# Editing a nanobody against the EH domain of Increased rDNA silencing protein 4

A tryptophan, the largest of the amino acids, sits among leucine and alanine side chains on a helical face of the target, the EH domain of Increased rDNA silencing protein 4 from Aspergillus niger. The binder is a nanobody. Every structure and outcome described here is computed rather than measured.

Target sequence: ERKRYEGVWAANKGLLLPPAHLRVPEAYPPESSEMVVNLVAADIWSRSRLPRHVLAQVWDLVDGQHIGLLTREEFVVGMWLIDQQLKGHKLPPRVPASVWGSAKRI

Starting nanobody: EVQLVESGGGLVQPGGSLRLSCAASGFTISHYPMSWVRQAPGKGLEWVATIGYSGDLTDYVDSVKGRFTISRDNAKKSLYLQMNSLRAEDTAVYYCARIVKDVGFHPYRGQGTLVTVSS

Predicted structure:
């Protein structure tokens, strides 16, 4: 599963970023090309057919940047949360530190 | 509430022209770069063009350079895309977007506008 999530991230990182000369630096950190834009995440996660409000909760659980971009770790954990929802598990009130630790080793 | 409403799409023959409009509300449009993105049937999202705050700086995906012109009218809270020399591969639903400051899950508001280029 982790390799599948990494594959989705790798295929979608940096998509829809404006050209570098049009990027506001505080909104687009240097590592932006390794991140997933919210528009792209919304498109991918909507394929789960989960209700929009659930997908918004997943976003809120993983979004630590608050700039409309997810890091690799945040996107991968979001994919995992969506899969947990599809299996019938409740979303936790926050993502456990152990889950973040596992995502970071990738 | 942030809203972006696209219009101006339609059916056009190859080589034809269309002008897309985007009406923005719920935010101060002059404070943000604005973009057009498109999605061909069954395909992923593709960035088309971006325009800076004042309209001085623009850039485009290579496939539309010289054919498409992005512009803005901050007083009318509007974004435009002039599309000339249209090709079949330009067929898509076109969306306007505030990519930089739409920090939530659903930056789009509205349905987009369909452009069909067919003979």
């Amino acid at each position: 599963e982790r390799k599948r999530y990494e594959g989705v991230w790798a295929a979608n990182k940096g998509l829809l970023l404006p050209p570098a000369h049009l990027r506001v630096p505080e909104a687009y950190p240097p590592e932006s090309s390794e991140m997933v834009v919210n528009l792209v995440a919304a498109d991918i996660w909507s394929r789960s057919r989960l209700p929009r409000h659930v997908l918004a909760q997943v976003w809120d659980l993983v979004d630590g940047q608050h700039i409309g971009l997810l890091t690799r770790e945040e996107f991968v954990v979001g994919m995992w949360l969506i899969d947990q929802q599809l299996k019938g598990h409740k979303l936790p009130p926050r993502v456990p530190a152990s889950v973040w630790g596992s995502a970071k080793r990738i | 509430e942030v809203q972006l409403v696209e219009s101006g799409g339609g059916l056009v023959q190859p080589g034809g022209s269309l002008r897309l409009s985007c009406a923005a509300s719920g935010f101060t449009i002059s404070h943000y770069p604005m973009s057009w993105v498109r999605q061909a049937p069954g395909k992923g999202l593709e960035w088309v063009a971006t325009i800076g705050y004042s309209g001085d700086l623009t850039d485009y995906v290579d496939s539309v350079k010289g054919r498409f012109t992005i512009s803005r009218d901050n007083a009318k809270k509007s974004l435009y895309l002039q599309m000339n020399s249209l090709r079949a591969e330009d067929t898509a639903v076109y969306y306007c977007a505030r990519i930089v400051k739409d920090v939530g899950f659903h930056p789009y508001r509205g349905q987009g506008t369909l452009v069909t280029v067919s003979s």

Numbering is sequential along each chain and follows no antibody scheme. Initially, the nanobody's framework and CDR2 loop cover target L16, P19, H21 and L22, while its CDR3 loop reaches toward target N38, W45 and W59. Each variant is built on the working design, the best so far, and its edits carry forward only if it improves on that design.

## 1. H106->E

With H106->E in CDR3, the variant is predicted to match the working design. Histidine rests against target R52, and glutamate forms a salt bridge with it. The cost of removing water from both charges may cancel their attraction.

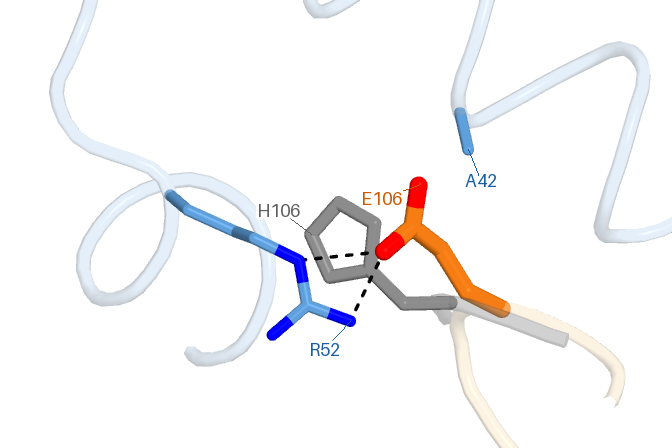
H106->E beside target A42 and R52, with the old side chain gray, the new one orange and target residues blue. These views use one predicted model apiece and draw its polar contacts as dashes; some don't hold up in repeat predictions, and the text doesn't count them.

## 2. V103->E

Bearing V103->E in CDR3, the nanobody is expected to bind about as strongly. Valine lies against the target loop of H66, I67 and G68, whereas glutamate only grazes target D63. Binder I99 also gains contact with target V37, so the lost packing may be either minor or offset.

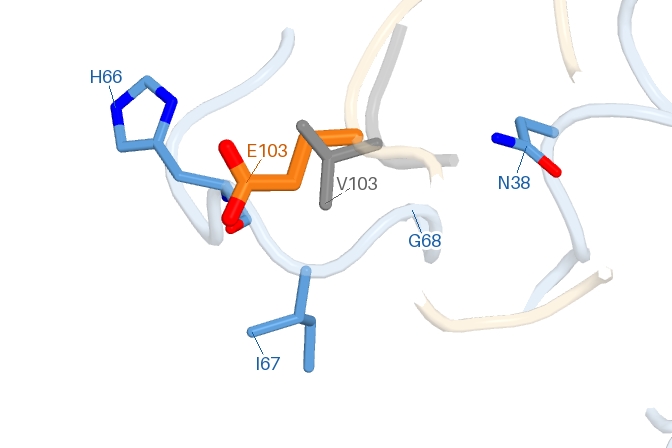
V103->E with target N38, H66, I67 and G68.

## 3. G52->S

G52->S in CDR2 is likely a wash. Both residues only brush target L22. Binder D102 loses its backbone hydrogen bond to target N38, and binder H106 leaves target R52, while binder I99 meets target V37.

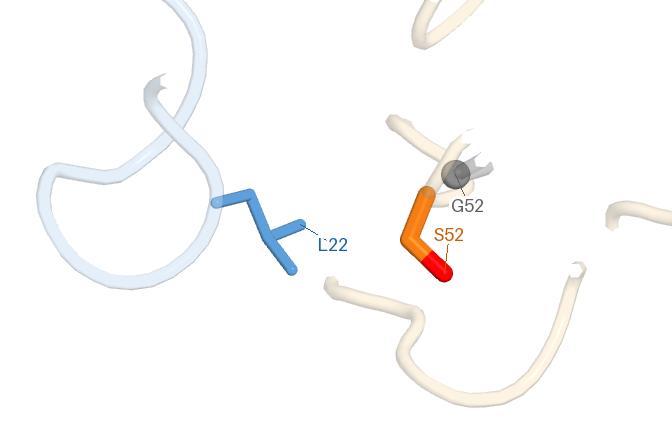
G52->S with target L22.

## 4. I99->L and F105->G

The sequence containing the CDR3 edits I99->L and F105->G is predicted to bind more loosely, and it has no reliable placement on the target. Beforehand, I99 makes only glancing contacts, but F105 nestles among target A42, W45, L55, A56 and W59. Stripping the ring from this hydrophobic patch is a plausible cause, although the edits are not separated.

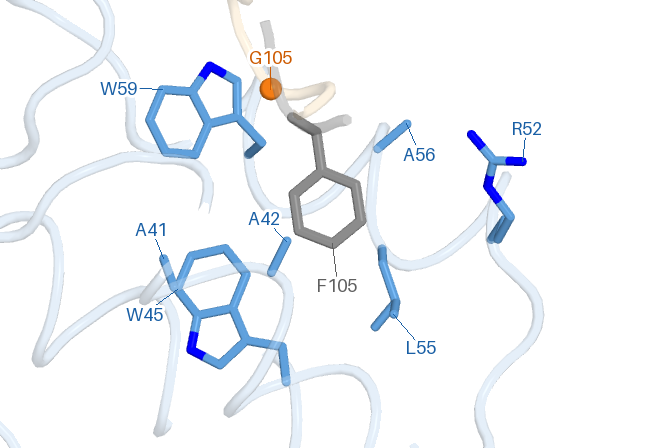
F105->G with target A41, A42, W45, R52, L55, A56 and W59.

## 5. S54->D and V103->K

If S54->D and V103->K go ahead, predicted binding stays about level. Position 54 in CDR2 has no lasting contact either way, and lysine keeps only target H66 of valine's partners. Elsewhere, binder K101 reaches target A27 and binder D102 gains a backbone hydrogen bond with target G68, while binder H106 loses target R52. These shifts may balance.

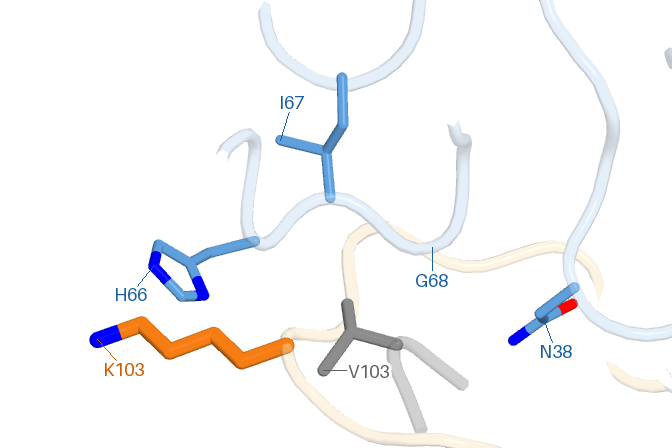
V103->K with target N38, H66, I67 and G68.

## 6. Y53->L and V103->H

Bearing Y53->L and V103->H, the nanobody keeps roughly the same modelled strength. CDR2 position 53 loses a faint contact with target V24, histidine merely skims the loop that valine touches, and binder I99 gains target V37. Close packing at position 103 again appears dispensable.

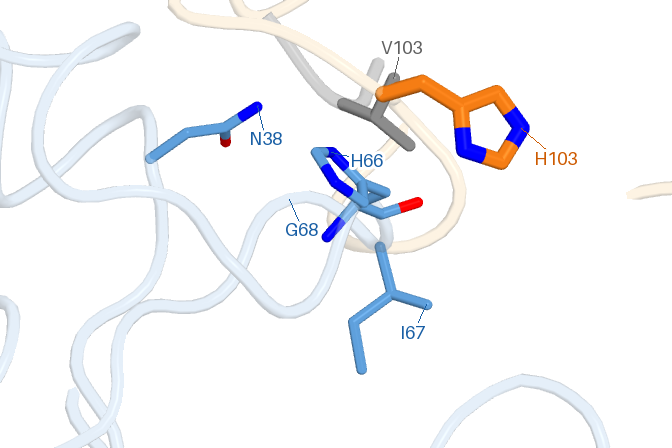
V103->H with target N38, H66, I67 and G68.

## 7. D59->F and F105->L

Pairing D59->F with F105->L is likely a setback, and the modelled complex becomes uncertain. In the working design, D59 of CDR2 lies against target P19 and H21. Phenylalanine may crowd that spot, or leucine at 105 may cover target W45 and W59 less well than a flat ring does.

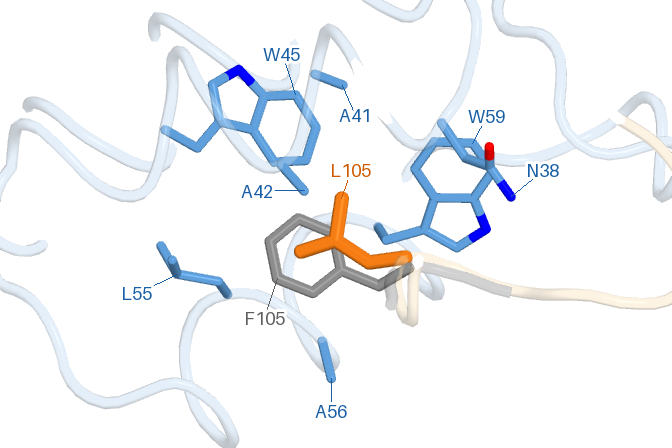
F105->L with target N38, A41, A42, W45, L55, A56 and W59.

## 8. T50->M

The sequence containing T50->M in CDR2 is computed to bind more loosely. Threonine sits against target L22, but the variant yields no trustworthy arrangement to inspect. The longer methionine may not fit a space suited to a short, branched side chain.

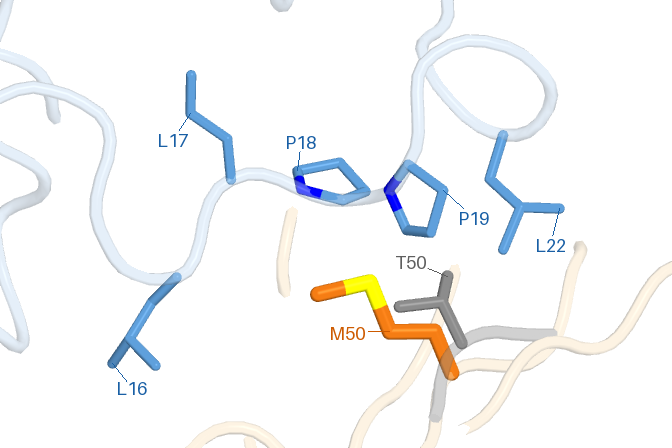
T50->M with target L16, L17, P18, P19 and L22.

## 9. Y53->V and Y108->W

With Y53->V and Y108->W, the variant is expected to equal the working design. The new CDR3 tryptophan reaches target L39, where tyrosine has no stable contact. Perhaps offsetting this, binder G104 loses its backbone hydrogen bond to target N38, and position 53 no longer grazes target V24.

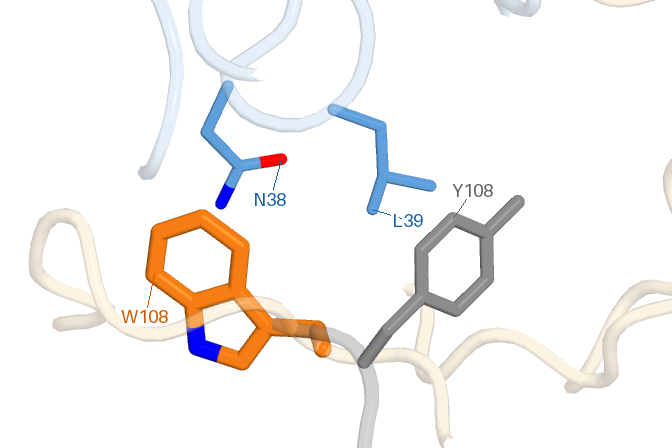
Y108->W with target N38 and L39.

## 10. L57->Y

Bearing L57->Y in CDR2, the nanobody is predicted to bind less strongly. The original leucine meets target L22, a natural pairing of aliphatic side chains. The variant cannot be placed with confidence, but tyrosine may be too bulky or too polar here.

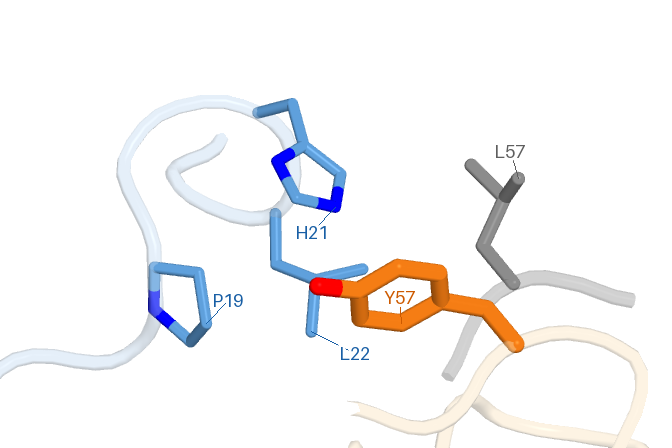
L57->Y with target P19, H21 and L22.

## 11. V100->M and V103->L

V100->M with V103->L is likely a step backward, leaving the binding geometry unresolved. Originally, V100 in CDR3 leans on target Y28 and V103 on the loop around target I67. Since position 103 tolerates quite different residues, suspicion falls on methionine, though neither edit is tested alone.

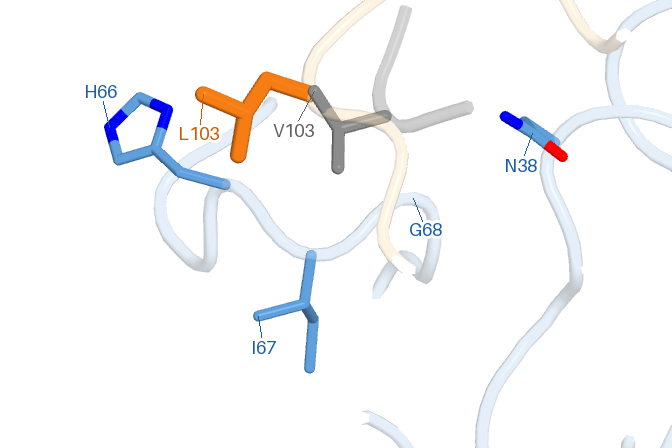
V103->L with target N38, H66, I67 and G68.

## 12. I99->A and G104->F

The sequence containing I99->A and G104->F is expected to bind more loosely, and no dependable complex emerges. Alanine may leave a gap where isoleucine lightly touches target L16, Y28 and V37. Alternatively, a large ring at 104 may distort the backbone that hydrogen bonds to target N38.

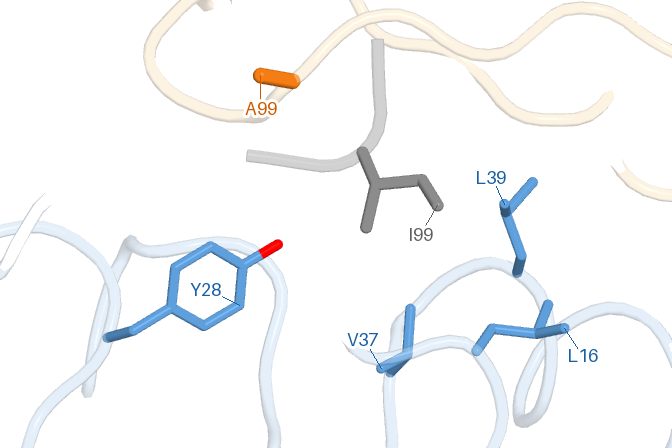
I99->A, laid onto the earlier design's pose, with target L16, Y28, V37 and L39.

## 13. G104->N and Y108->M

If G104->N and Y108->M go ahead, the variant is predicted to tie with the working design, still the starting sequence. Asparagine preserves the backbone hydrogen bond to target N38, so that bond does not require glycine. Position 108 remains without a steady partner, and binder I99 gains target V37.

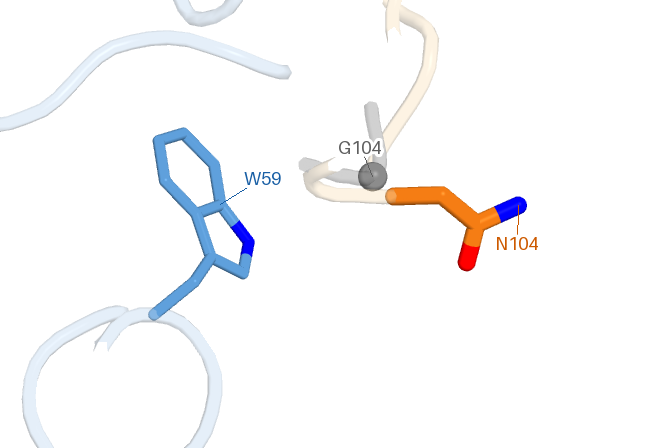
G104->N with target W59.

## 14. D102->P and H106->K

Bearing D102->P and H106->K, the nanobody is predicted to bind more strongly, and both edits enter the working design. Proline trades a backbone hydrogen bond to target N38 for packing against target N38 and G68. Lysine only grazes target N38 and R52.

Binder I99 and P107 gain target V37 and A42, respectively, while binder L45 loses target L39 and binder V103 loses target H66 and I67. Proline's ring may stiffen CDR3 in a useful shape, but the credit belongs to the pair.

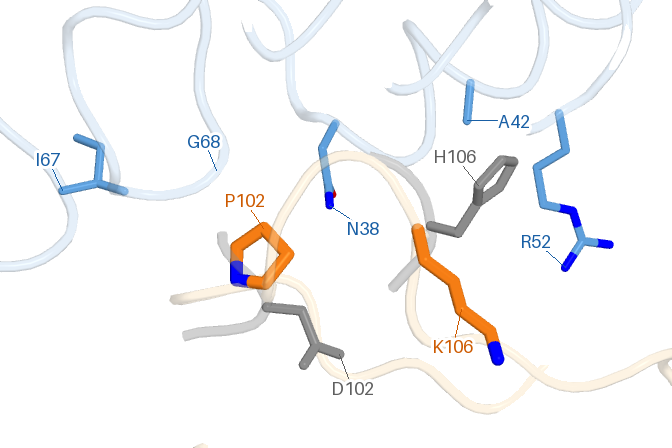
D102->P and H106->K with target N38, A42, R52, I67 and G68.

## 15. G52->N

G52->N is likely an improvement and is carried forward. Neither residue steadily touches the target, although framework L45 regains target L39. An indirect effect on CDR2 shape is possible, but direct contacts do not explain why asparagine helps when serine, in the earlier background, does not.

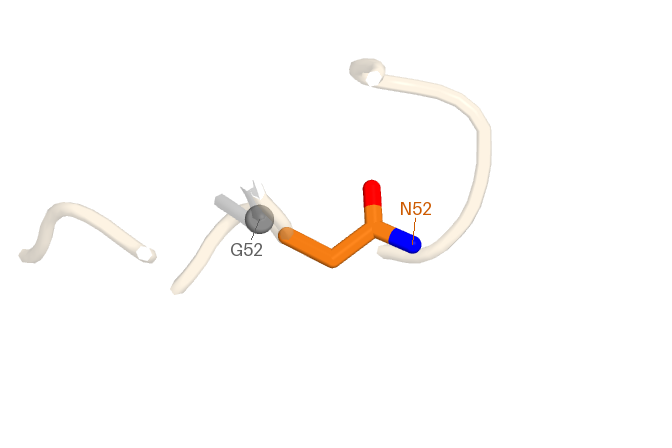
G52->N, with no target residue close enough to draw.

## 16. T58->S and I99->L

The sequence containing T58->S and I99->L is computed to bind more tightly and becomes the working design. CDR2 position 58 brushes target L22 either way, while position 99 shifts its packing from target V37 to target L16. Leucine branches farther from the backbone, which may suit that reach, though serine could also contribute. Leucine's presence here further implicates F105->G in variant 4.

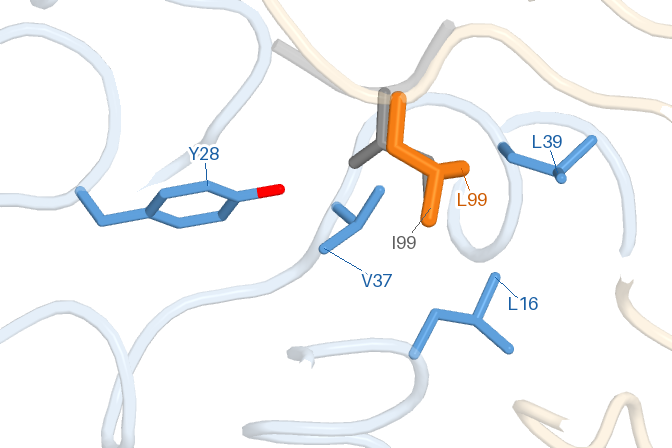
I99->L with target L16, Y28, V37 and L39.

## 17. I29->F

With I29->F in CDR1, the variant is expected to match the working design, so the edit is not kept. Neither side chain holds a contact with the target, which leaves the added ring little to offer.

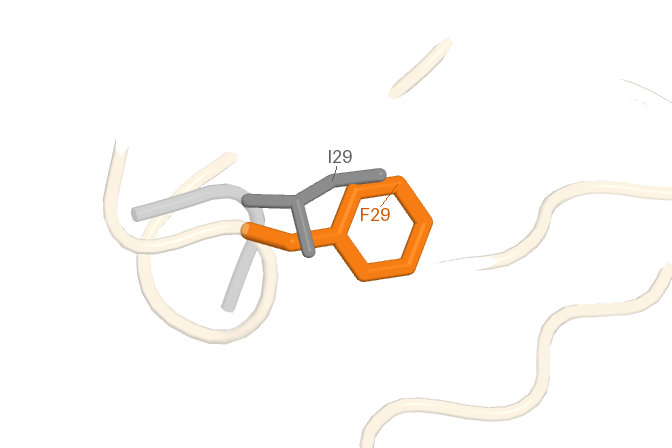
I29->F, with no target residue close enough to draw.

## What the target wants from a binder

The best design is variant 16, carrying G52->N, T58->S, I99->L, D102->P and H106->K. It is predicted to be far better than the start, with moderate confidence in its modelled interface.

Final nanobody: EVQLVESGGGLVQPGGSLRLSCAASGFTISHYPMSWVRQAPGKGLEWVATINYSGDLSDYVDSVKGRFTISRDNAKKSLYLQMNSLRAEDTAVYYCARLVKPVGFKPYRGQGTLVTVSS

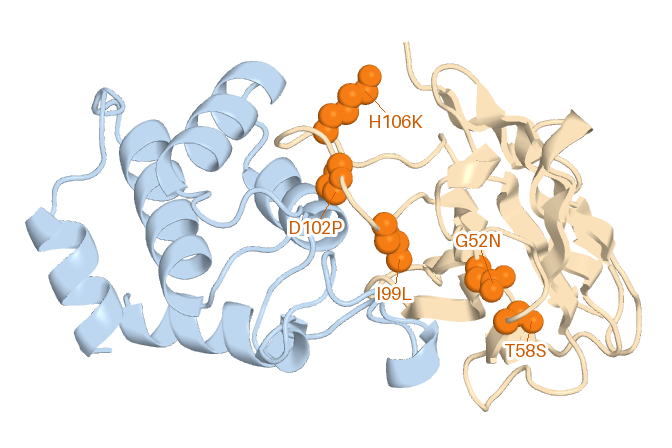
The final complex, with the target pale blue, the binder pale orange and side chains that differ from the start as orange spheres.

The predictions favor a largely hydrophobic interface. In CDR3, they favor an aromatic F105 against the patch around target W45 and W59, a compact V100 against target A27 and Y28, and an aliphatic L99 against target L16. Binder P102, introduced together with K106, meets target N38 and G68, and binder P107 covers target L39 and A42.

In CDR2, the predictions favor a short T50 and an aliphatic L57 around target L22, a polar D59 that hydrogen bonds to target H21, and asparagine at 52 despite its lack of contact. Framework V37, L45 and W47 gather on target L16, and framework R109 touches target L39, though no variant tests them.

Binder positions 53, 103 and 108 tolerate several replacements without predicted gain, and a salt bridge to target R52 brings no evident benefit. The predictions argue against bulkier residues at binder positions 50 and 57. More tentatively, because the evidence comes from paired edits, they also discourage shrinking 99 or 105 and placing large hydrophobic side chains at 59, 100 or 104.